# Interface edits in a minibinder against thioredoxin

The target is thioredoxin from Chloroflexota.

Target sequence: MDNHANLFHVSDKDFKTKVLDSAEPVIVDFWATWCGPCRAIAPVYEKLSDKFQGKMGFAKMDVDQNLRTPGDYGIQAIPTIIVFKDGKEVHRMVGPHPARLEAEIEKVLATA

Starting binder sequence: MSIEERMRRLMEREFREYLRVHGSEYAPEIYRIMERKLPSMLKNLKDDSEDQQLKHFLFALRIILRNFANQ

This is the structural model for those sequences.
Amino acid sequence: MDNHANLFHVSDKDFKTKVLDSAEPVIVDFWATWCGPCRAIAPVYEKLSDKFQGKMGFAKMDVDQNLRTPGDYGIQAIPTIIVFKDGKEVHRMVGPHPARLEAEIEKVLATA
Amino acid sequence: MSIEERMRRLMEREFREYLRVHGSEYAPEIYRIMERKLPSMLKNLKDDSEDQQLKHFLFALRIILRNFANQ
């Protein structure tokens, strides 16, 4: 499960260095263990982390264990998936269907 | 009043409102998740102002409540 080199956890403590300061775009999945739709996304998210290695980092933030960052970005529902580029939010998906994730990522990466 | 007491009152208010609108089907699970949040909040946000601590706690509570309201 955790043998995806481009899939990593982030916390309130390291969000700046691992996400905002990243030279590559970073997509962040805000999730919790009790969230059914979050679990439905996980397998696709893991596959996409492999596919886009070297182009985009794939982070996950557990909102049960990290309380500041979700509030700072106005997260009001999970899963919420946010793409960060050059230290700024550039795209947000609230409750995305797993089948749509790849297309949304490709769209964001094509917008340069 | 202490920040912990203020957070607990906020939690009880939000939980009561949820029950009034949505009923009690998920009440034990919701309460368990919310109760687990409180010690974590106190520990991790202790350096923030009380207003900021309550604001972040309210966001966390509402994420939980919205998840179950959409069941």
């Amino acid at each position: 499960m955790d043998n995806h080199a481009n899939l990593f956890h982030v916390s309130d403590k390291d969000f700046k260095t691992k996400v905002l300061d990243s030279a590559e775009p970073v997509i962040v999945d805000f999730w919790a263990t009790w969230c059914g739709p979050c679990r439905a996304i996980a397998p696709v998210y893991e596959k996409l982390s492999d596919k886009f290695q070297g182009k985009m980092g794939f982070a996950k933030m557990d909102v049960d264990q990290n309380l500041r960052t979700p509030g700072d970005y106005g997260i009001q529902a999970i899963p919420t998936i946010i793409v960060f580029k050059d230290g700024k939010e550039v795209h947000r998906m609230v409750g995305p269907h797993p089948a749509r994730l790849e297309a949304e990522i490709e769209k964001v990466l094509a917008t340069a | 009043m202490s920040i912990e007491e203020r957070m607990r009152r906020l939690m009880e208010r939000e939980f009561r409102e949820y029950l009034r609108v949505h009923g009690s089907e998920y009440a034990p699970e919701i309460y368990r998740i919310m109760e687990r949040k409180l010690p974590s909040m106190l520990k991790n946000l202790k350096d923030d102002s009380e207003d900021q601590q309550l604001k972040h706690f309210l966001f966390a509570l509402r994420i939980i409540l919205r998840n179950f309201a959409n069941q």

The structures and binding effects reported here, however plausible, are computed and have not been measured.

## F59K

The F59K variant is predicted to bind about as well as the starting design, which remains the incumbent, or best design so far. In binder helix 3, Phe59 rests against target Gly71. Lys59 keeps that contact and adds a hydrogen bond to the glycine's backbone, while binder Ala60 meets target Leu67. An aromatic ring therefore seems dispensable here.

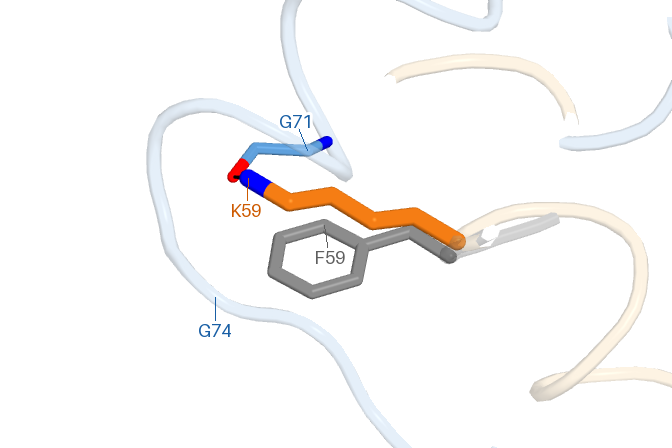
F59K beside target Gly71 and Gly74, with the old side chain in gray, the new one in orange and target residues in blue. These views use one predicted model apiece and draw its polar contacts as dashes; the description keeps to bonds found in a majority of the models.

## R62L and N67W

Carrying R62L and N67W, the binder is expected to attach less firmly. In the incumbent's helix 3, Arg62 grazes target Gln76 and Asn67 lies against target Trp34. The edited binder cannot be placed reliably on the target, so no contacts show whether the lost charge or the added bulk is responsible.

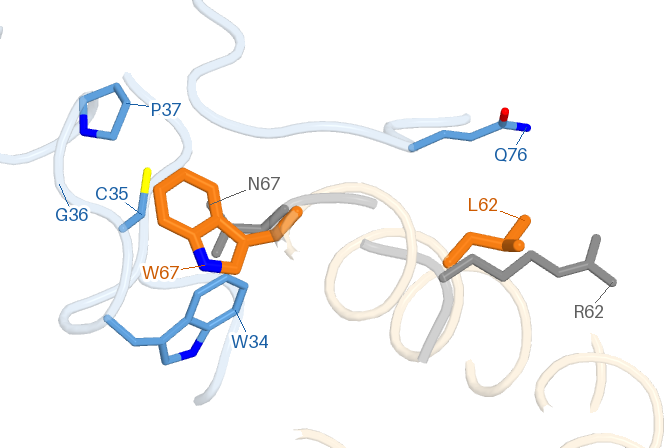
R62L and N67W with target Trp34, Cys35, Pro37 and Gln76.

## R36Y and N67I

R36Y with N67I makes predicted binding weaker. The first edit removes the charge in binder helix 2 that Arg36 uses to pair with target Asp64, and the second puts a branched hydrocarbon in place of the amide beside target Trp34. The resulting binding mode is uncertain, and either edit could be the cause.

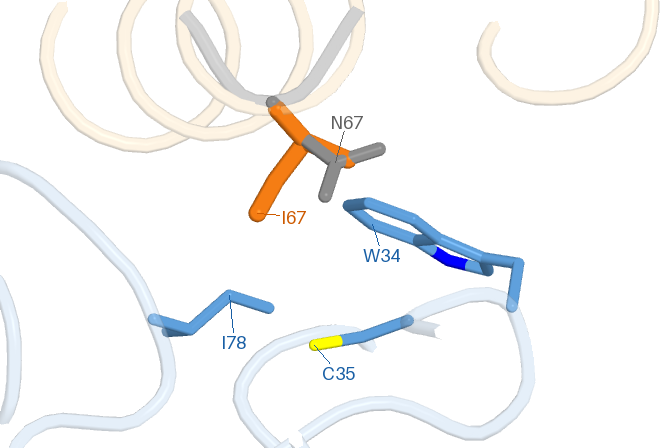
N67I near target Trp34, Cys35 and Ile78.

## S40T

With S40T included, the binder is expected to track the incumbent closely, and the edit is not retained. Ser40 in binder helix 2 only brushes target Asp64 and Leu67, and Thr40 is similarly marginal beside target Asp64 and Gln65. The backbone of binder Asn44 gains a hydrogen bond to target Arg68, without evident benefit.

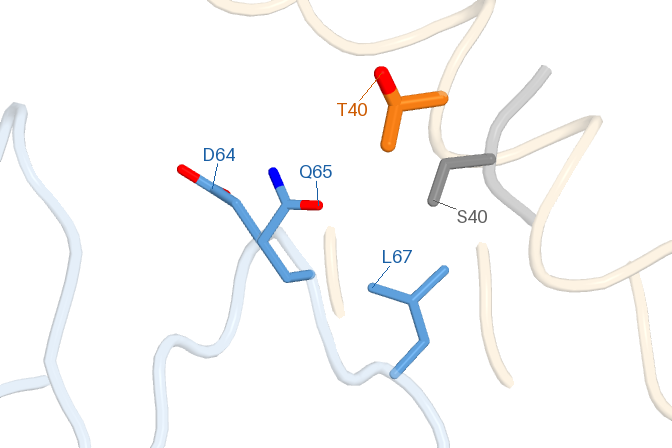
S40T beside target Asp64, Gln65 and Leu67.

## R62F

The R62F variant is predicted to bind more weakly than the incumbent. Binder Arg62 has only a glancing contact with target Gln76, yet phenylalanine leaves the complex without a dependable modelled arrangement. The contacts do not explain this. Since leucine here also belongs to a poorer design, the position may be ill suited to hydrophobic side chains.

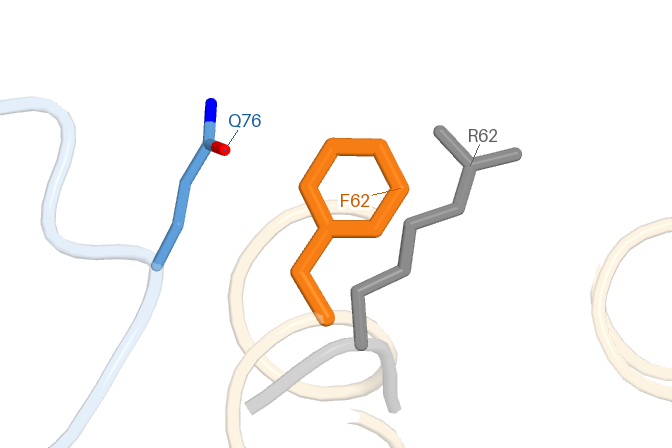
R62F next to target Gln76.

## I33K and H56N

With I33K and H56N, the binder is modelled as holding the target less firmly. The incumbent's Ile33, in helix 2, contacts target Trp34, while its His56, in helix 3, lies against target Arg68 and Gly71 and hydrogen-bonds to Asp72. The new contacts cannot be assigned with confidence. A charge beside the tryptophan and the loss of the histidine ring are both plausible costs.

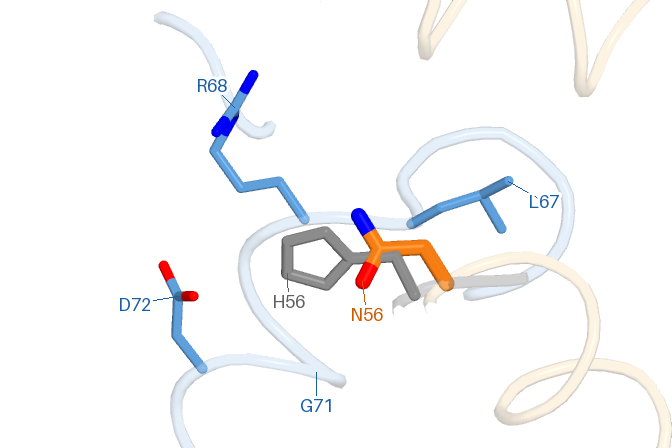
H56N facing target Leu67, Arg68, Gly71 and Asp72.

## I63F and I64V

I63F and I64V together weaken computed binding. In binder helix 3, Ile63 fits against the target loop at Ile75, Gln76 and Ile78, and Ile64 meets target Trp34. Phenylalanine may crowd the loop and valine may fall short of the tryptophan, but no trustworthy complex emerges to test either idea.

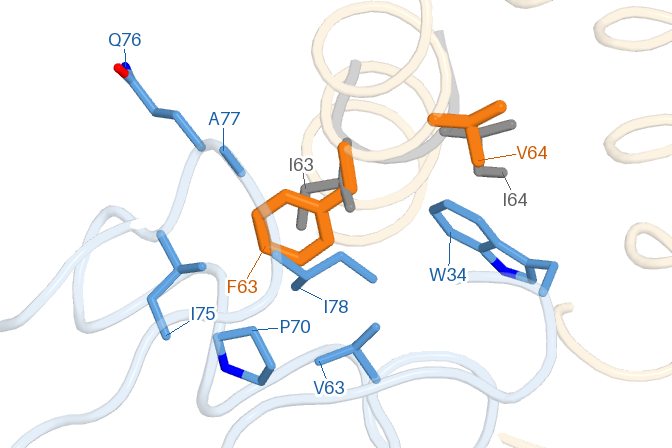
I63F and I64V among target Trp34, Ile75, Gln76 and Ile78.

## L45I and F59V

As long as L45I and F59V are included, the binder is expected to underperform the incumbent. Binder Leu45, in helix 2, originally contacts target Arg68, and binder Phe59 covers target Gly71. Both replacements branch at the beta carbon, which helices generally tolerate less well. That explanation is tentative, because the design has no well-defined position on the target.

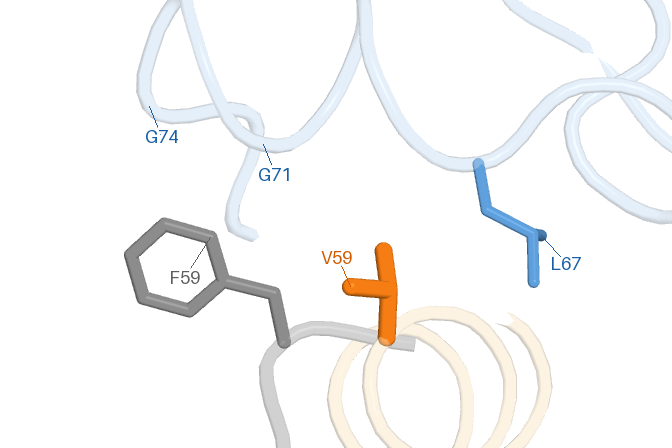
F59V near target Leu67, Gly71 and Gly74.

## S40V and H56Y

The variant with S40V and H56Y is predicted to bind far more strongly, and it becomes the incumbent. Binder Tyr56 preserves the histidine's contacts with target Arg68 and Gly71 and its hydrogen bond to Asp72, and now also rests against that aspartate. Binder Val40 stays peripheral. New hydrogen bonds join the backbone of binder Asn44 to target Arg68, and binder Asn67 to the backbone of target Ile78. Fuller coverage of the target helix by the larger ring is a plausible reason, although the edits are not tested separately.

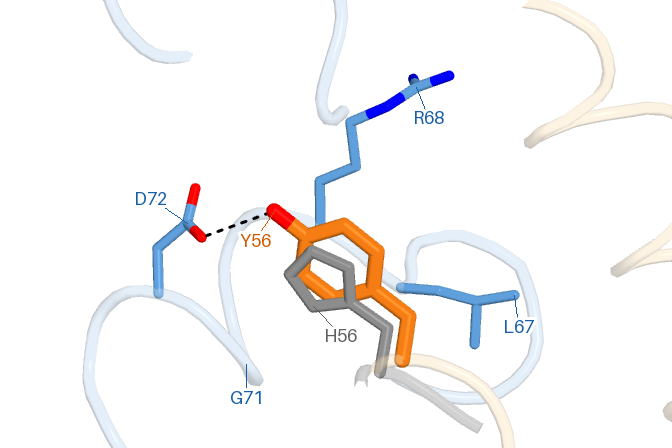
H56Y against target Leu67, Arg68, Gly71 and Asp72.

## K37R and V40L

Carrying K37R and V40L, the binder is expected to attach less firmly than the new incumbent. In binder helix 2, Arg37 keeps the lysine's salt bridge to target Asp64 but hydrogen-bonds to target Thr33 instead of the backbone of Val63. Binder Leu40 only skims target Gln65. Binder Asn67 loses its bond to target Ile78 and binder Phe68 leaves target Trp34, suggesting that the larger side chains disturb the fit of helix 3.

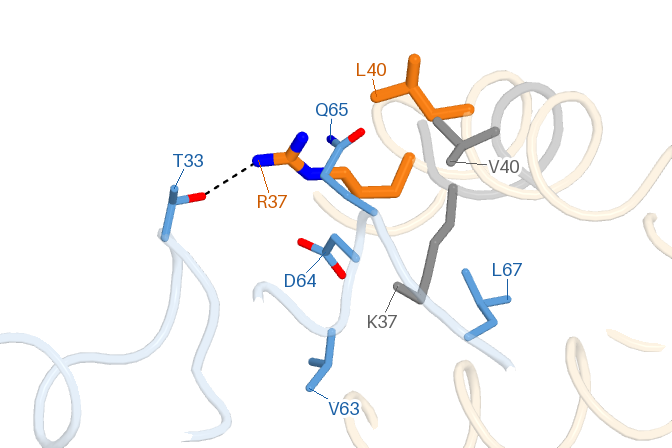
K37R and V40L with target Thr33, Val63, Asp64 and Gln65.

## K37A and I63K

K37A with I63K makes predicted binding much weaker. Binder Ala37 gives up the lysine's bonds to target Val63 and Asp64, and binder Asn67 loses its bond to target Ile78. Binder Lys63 reaches more of the target than isoleucine does and hydrogen-bonds to the backbone of Ile75, but it brings a charge into largely nonpolar surroundings. Burying that charge may cost more than the contacts repay, though the truncation at position 37 may also contribute.

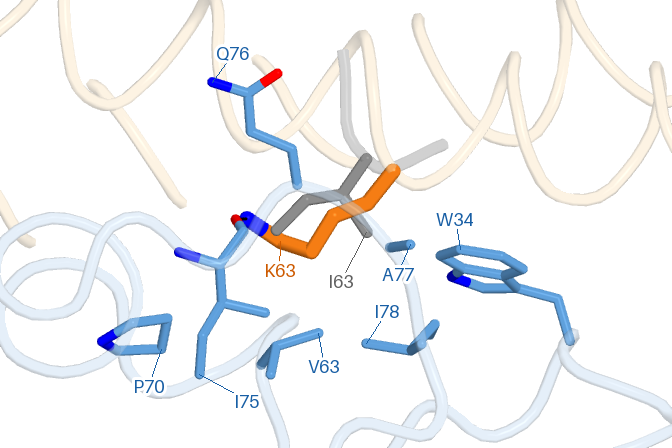
I63K among target Val63, Ile75, Gln76, Ala77 and Ile78.

## M41V and A60L

With M41V and A60L included, the binder is predicted to fall behind the incumbent. Binder Val41, in helix 2, keeps the methionine's contact with target Leu67, and binder Leu60, in helix 3, engages that residue more fully than alanine does. However, binder Lys37 and Asn67 lose their hydrogen bonds to the target backbone, and binder Phe68 parts from target Trp34. Extra bulk at position 60 may act as a wedge.

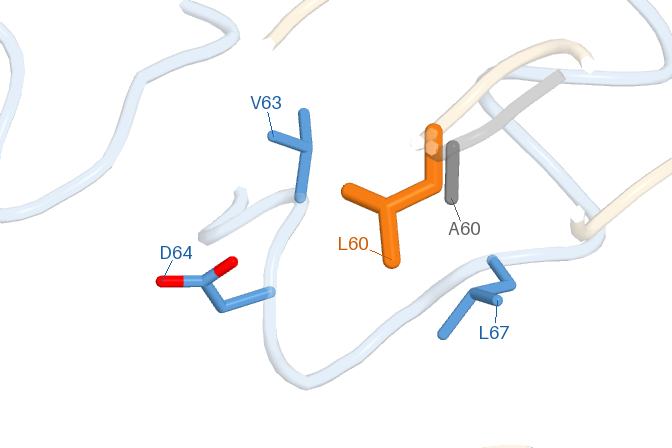
A60L near target Val63, Asp64 and Leu67.

## N67H

The N67H variant is predicted to bind more strongly and replaces the incumbent. Binder His67 stays against target Trp34 and extends to Cys35, giving up the asparagine's hydrogen bond to the backbone of Ile78. Binder Ala60 also gains contact with target Leu67. A compact polar ring appears to suit the tryptophan loop well enough to outweigh the lost bond.

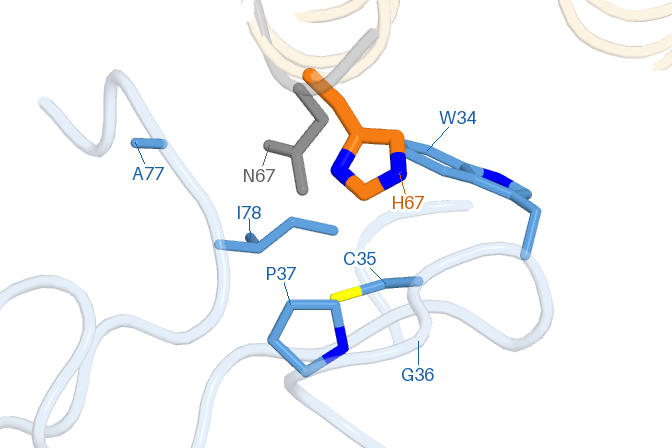
N67H beside target Trp34, Cys35 and Ile78.

## I33W and H67F

Carrying I33W and H67F, the binder is expected to hold on less firmly. Binder Trp33 retains contact with target Trp34 and adds a hydrogen bond to Asp64, while binder Phe67 reaches beyond the histidine's partners to target Pro37. Binder Lys37 shifts its hydrogen bond from the backbone of target Val63 to that of Asp64, and binder Val40 loses contact with target Gln65. The larger rings may gain their contacts at the expense of the surrounding fit.

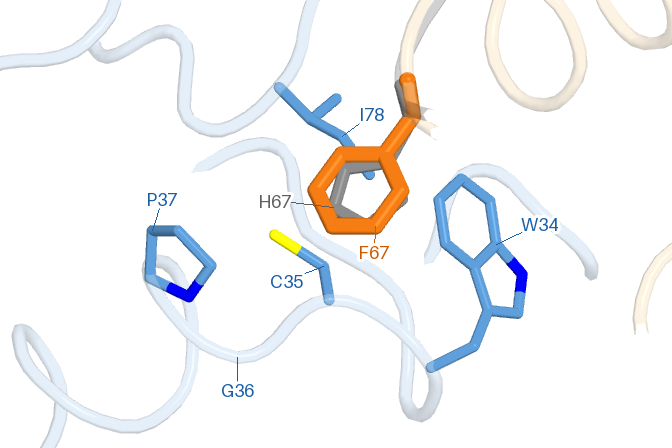
H67F with target Trp34, Cys35 and Pro37.

## Y56Q

Y56Q makes computed binding far weaker. Binder Tyr56 spans target Leu67, Arg68, Gly71 and Asp72 and hydrogen-bonds to the aspartate, whereas Gln56 merely grazes target Leu67. Binder Ala60 also loses its contact with that leucine. This single edit marks the tyrosine as an anchor, probably because a broad ring lies well over the flat helix surface at the glycine.

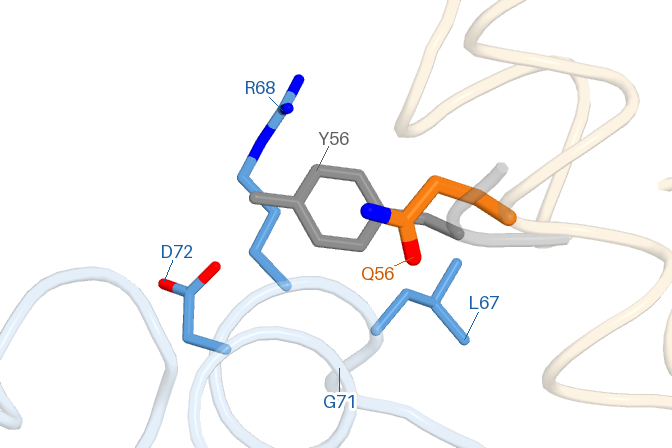
Y56Q opposite target Leu67, Arg68, Gly71 and Asp72.

## D48E and F59N

With D48E and F59N included, the binder is expected to outbind the incumbent, and both edits are carried forward. Glu48, in a binder loop, maintains the aspartate's salt bridge to target Arg68. Binder Asn59 exchanges the ring's contact with target Gly71 for a hydrogen bond to the backbone of Ile75, while binder Asn44 loses one to the backbone of target Gln65. A short amide may suit the target's loop backbone, or the longer acid may reach the arginine more easily.

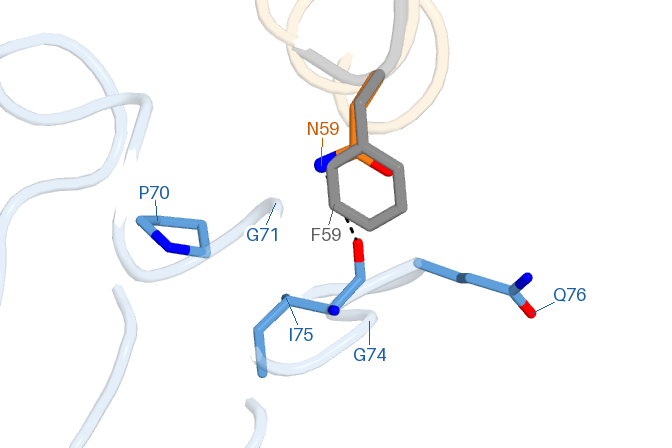
F59N near target Gly71, Gly74 and Ile75.

## D47W and H67M

The variant with D47W and H67M is predicted to show weaker binding. In the binder loop, Asp47 has no lasting target contact, whereas Trp47 leans on target Arg68. That arginine gains a hydrogen bond with the backbone of binder Lys46 but loses its bond to binder Asn44 and its salt bridge to Glu48. Binder Met67 adds target Pro37 and Ile78 to the histidine's contacts. The added nonpolar contact apparently fails to compensate for the lost salt bridge, the lost ring, or both.

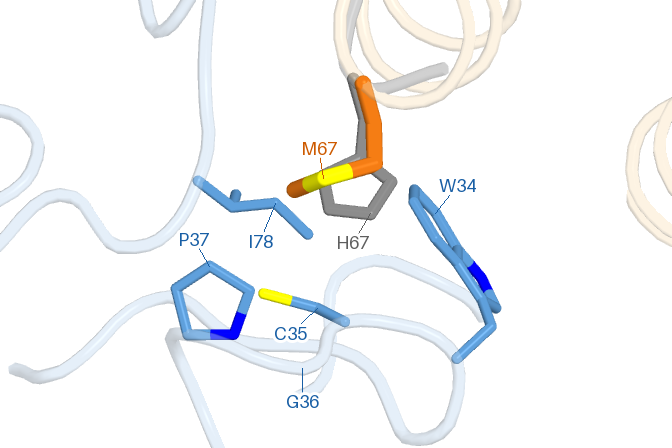
H67M beside target Trp34, Cys35, Pro37 and Ile78.

## K37V and M41A

Carrying K37V and M41A, the binder is predicted to attach more firmly, and this design becomes the incumbent. Binder Val37 forgoes the lysine's salt bridge to target Asp64 and hydrogen bond to Val63, and sits against target Asp64 and Leu67. Binder Ala41 largely withdraws from that leucine. Valine may take over the hydrophobic contact that methionine vacates, with a less flexible side chain, so the benefit could depend on the pairing.

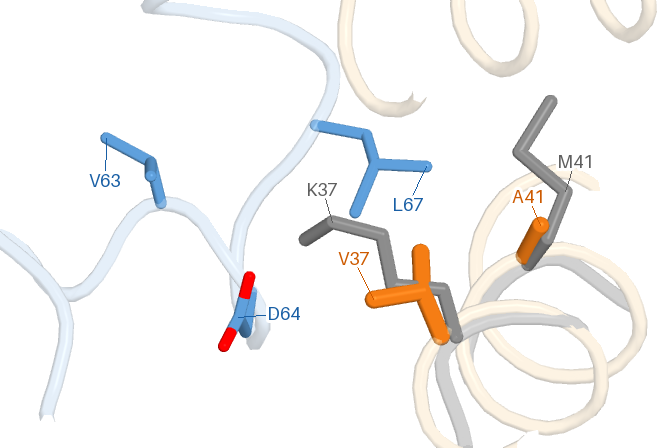
K37V and M41A with target Val63, Asp64 and Leu67.

## I33L and A41R

I33L with A41R makes modelled binding weaker. Binder Leu33 still meets target Trp34, but binder Arg41 gives up the alanine's light touch on target Leu67 and finds no stable partner on the target. Contact is also lost between binder Val37 and target Asp64, and between binder Phe68 and target Trp34. Either the altered branching or the long charged side chain could shift how the helices sit.

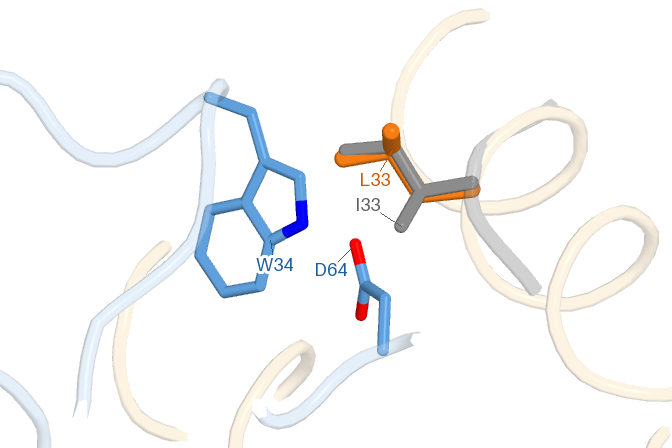
I33L near target Trp34 and Asp64.

## The final design

The best design overall combines K37V, S40V, M41A, D48E, H56Y, F59N and N67H, and is predicted to bind far more strongly than the start.

Final binder sequence: MSIEERMRRLMEREFREYLRVHGSEYAPEIYRIMERVLPVALKNLKDESEDQQLKYFLNALRIILRHFANQ

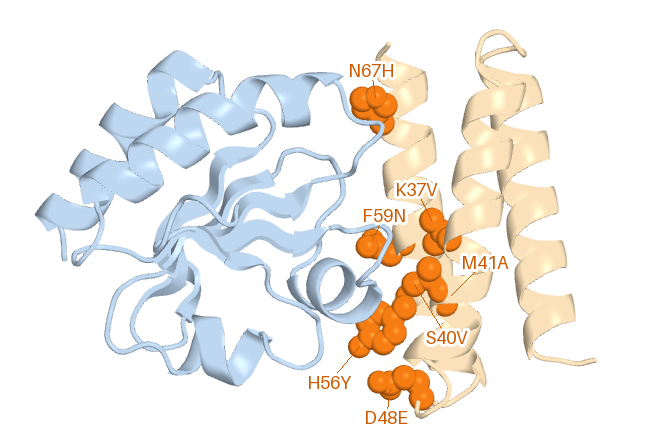
The final complex, with the target in pale blue, the binder in pale orange and side chains that differ from the start as orange spheres.

## What this target wants from a binder

On the target helix from Leu67 to Asp72, the predictions favor tyrosine at binder position 56, which offers both a broad ring and a hydrogen bond. Target Leu67 is met by binder Val37, Leu45 and Ala60, with a small residue at position 41. Target Arg68 pairs with an acid at binder position 48.

Around target Trp34, the favored design places binder Ile33, Ile64, His67 and Phe68. Histidine has the support of a single edit, while designs with tryptophan, isoleucine, phenylalanine or methionine in its position all fare worse, though each carries a second edit. Along the target loop from Ile75 to Ile78, the predictions favor isoleucine at binder position 63 and a side chain at 59 that can hydrogen-bond to the backbone, as asparagine does.

The clearest changes to avoid are removing the ring at binder position 56 and replacing Arg62 with phenylalanine. Paired edits also argue, less decisively, against positive charge at binder positions 33, 41 and 63 and against large side chains at 33, 40 and 60. Added contacts alone are a poor guide, since several designs with weaker predicted binding gain them locally while losing others across the interface.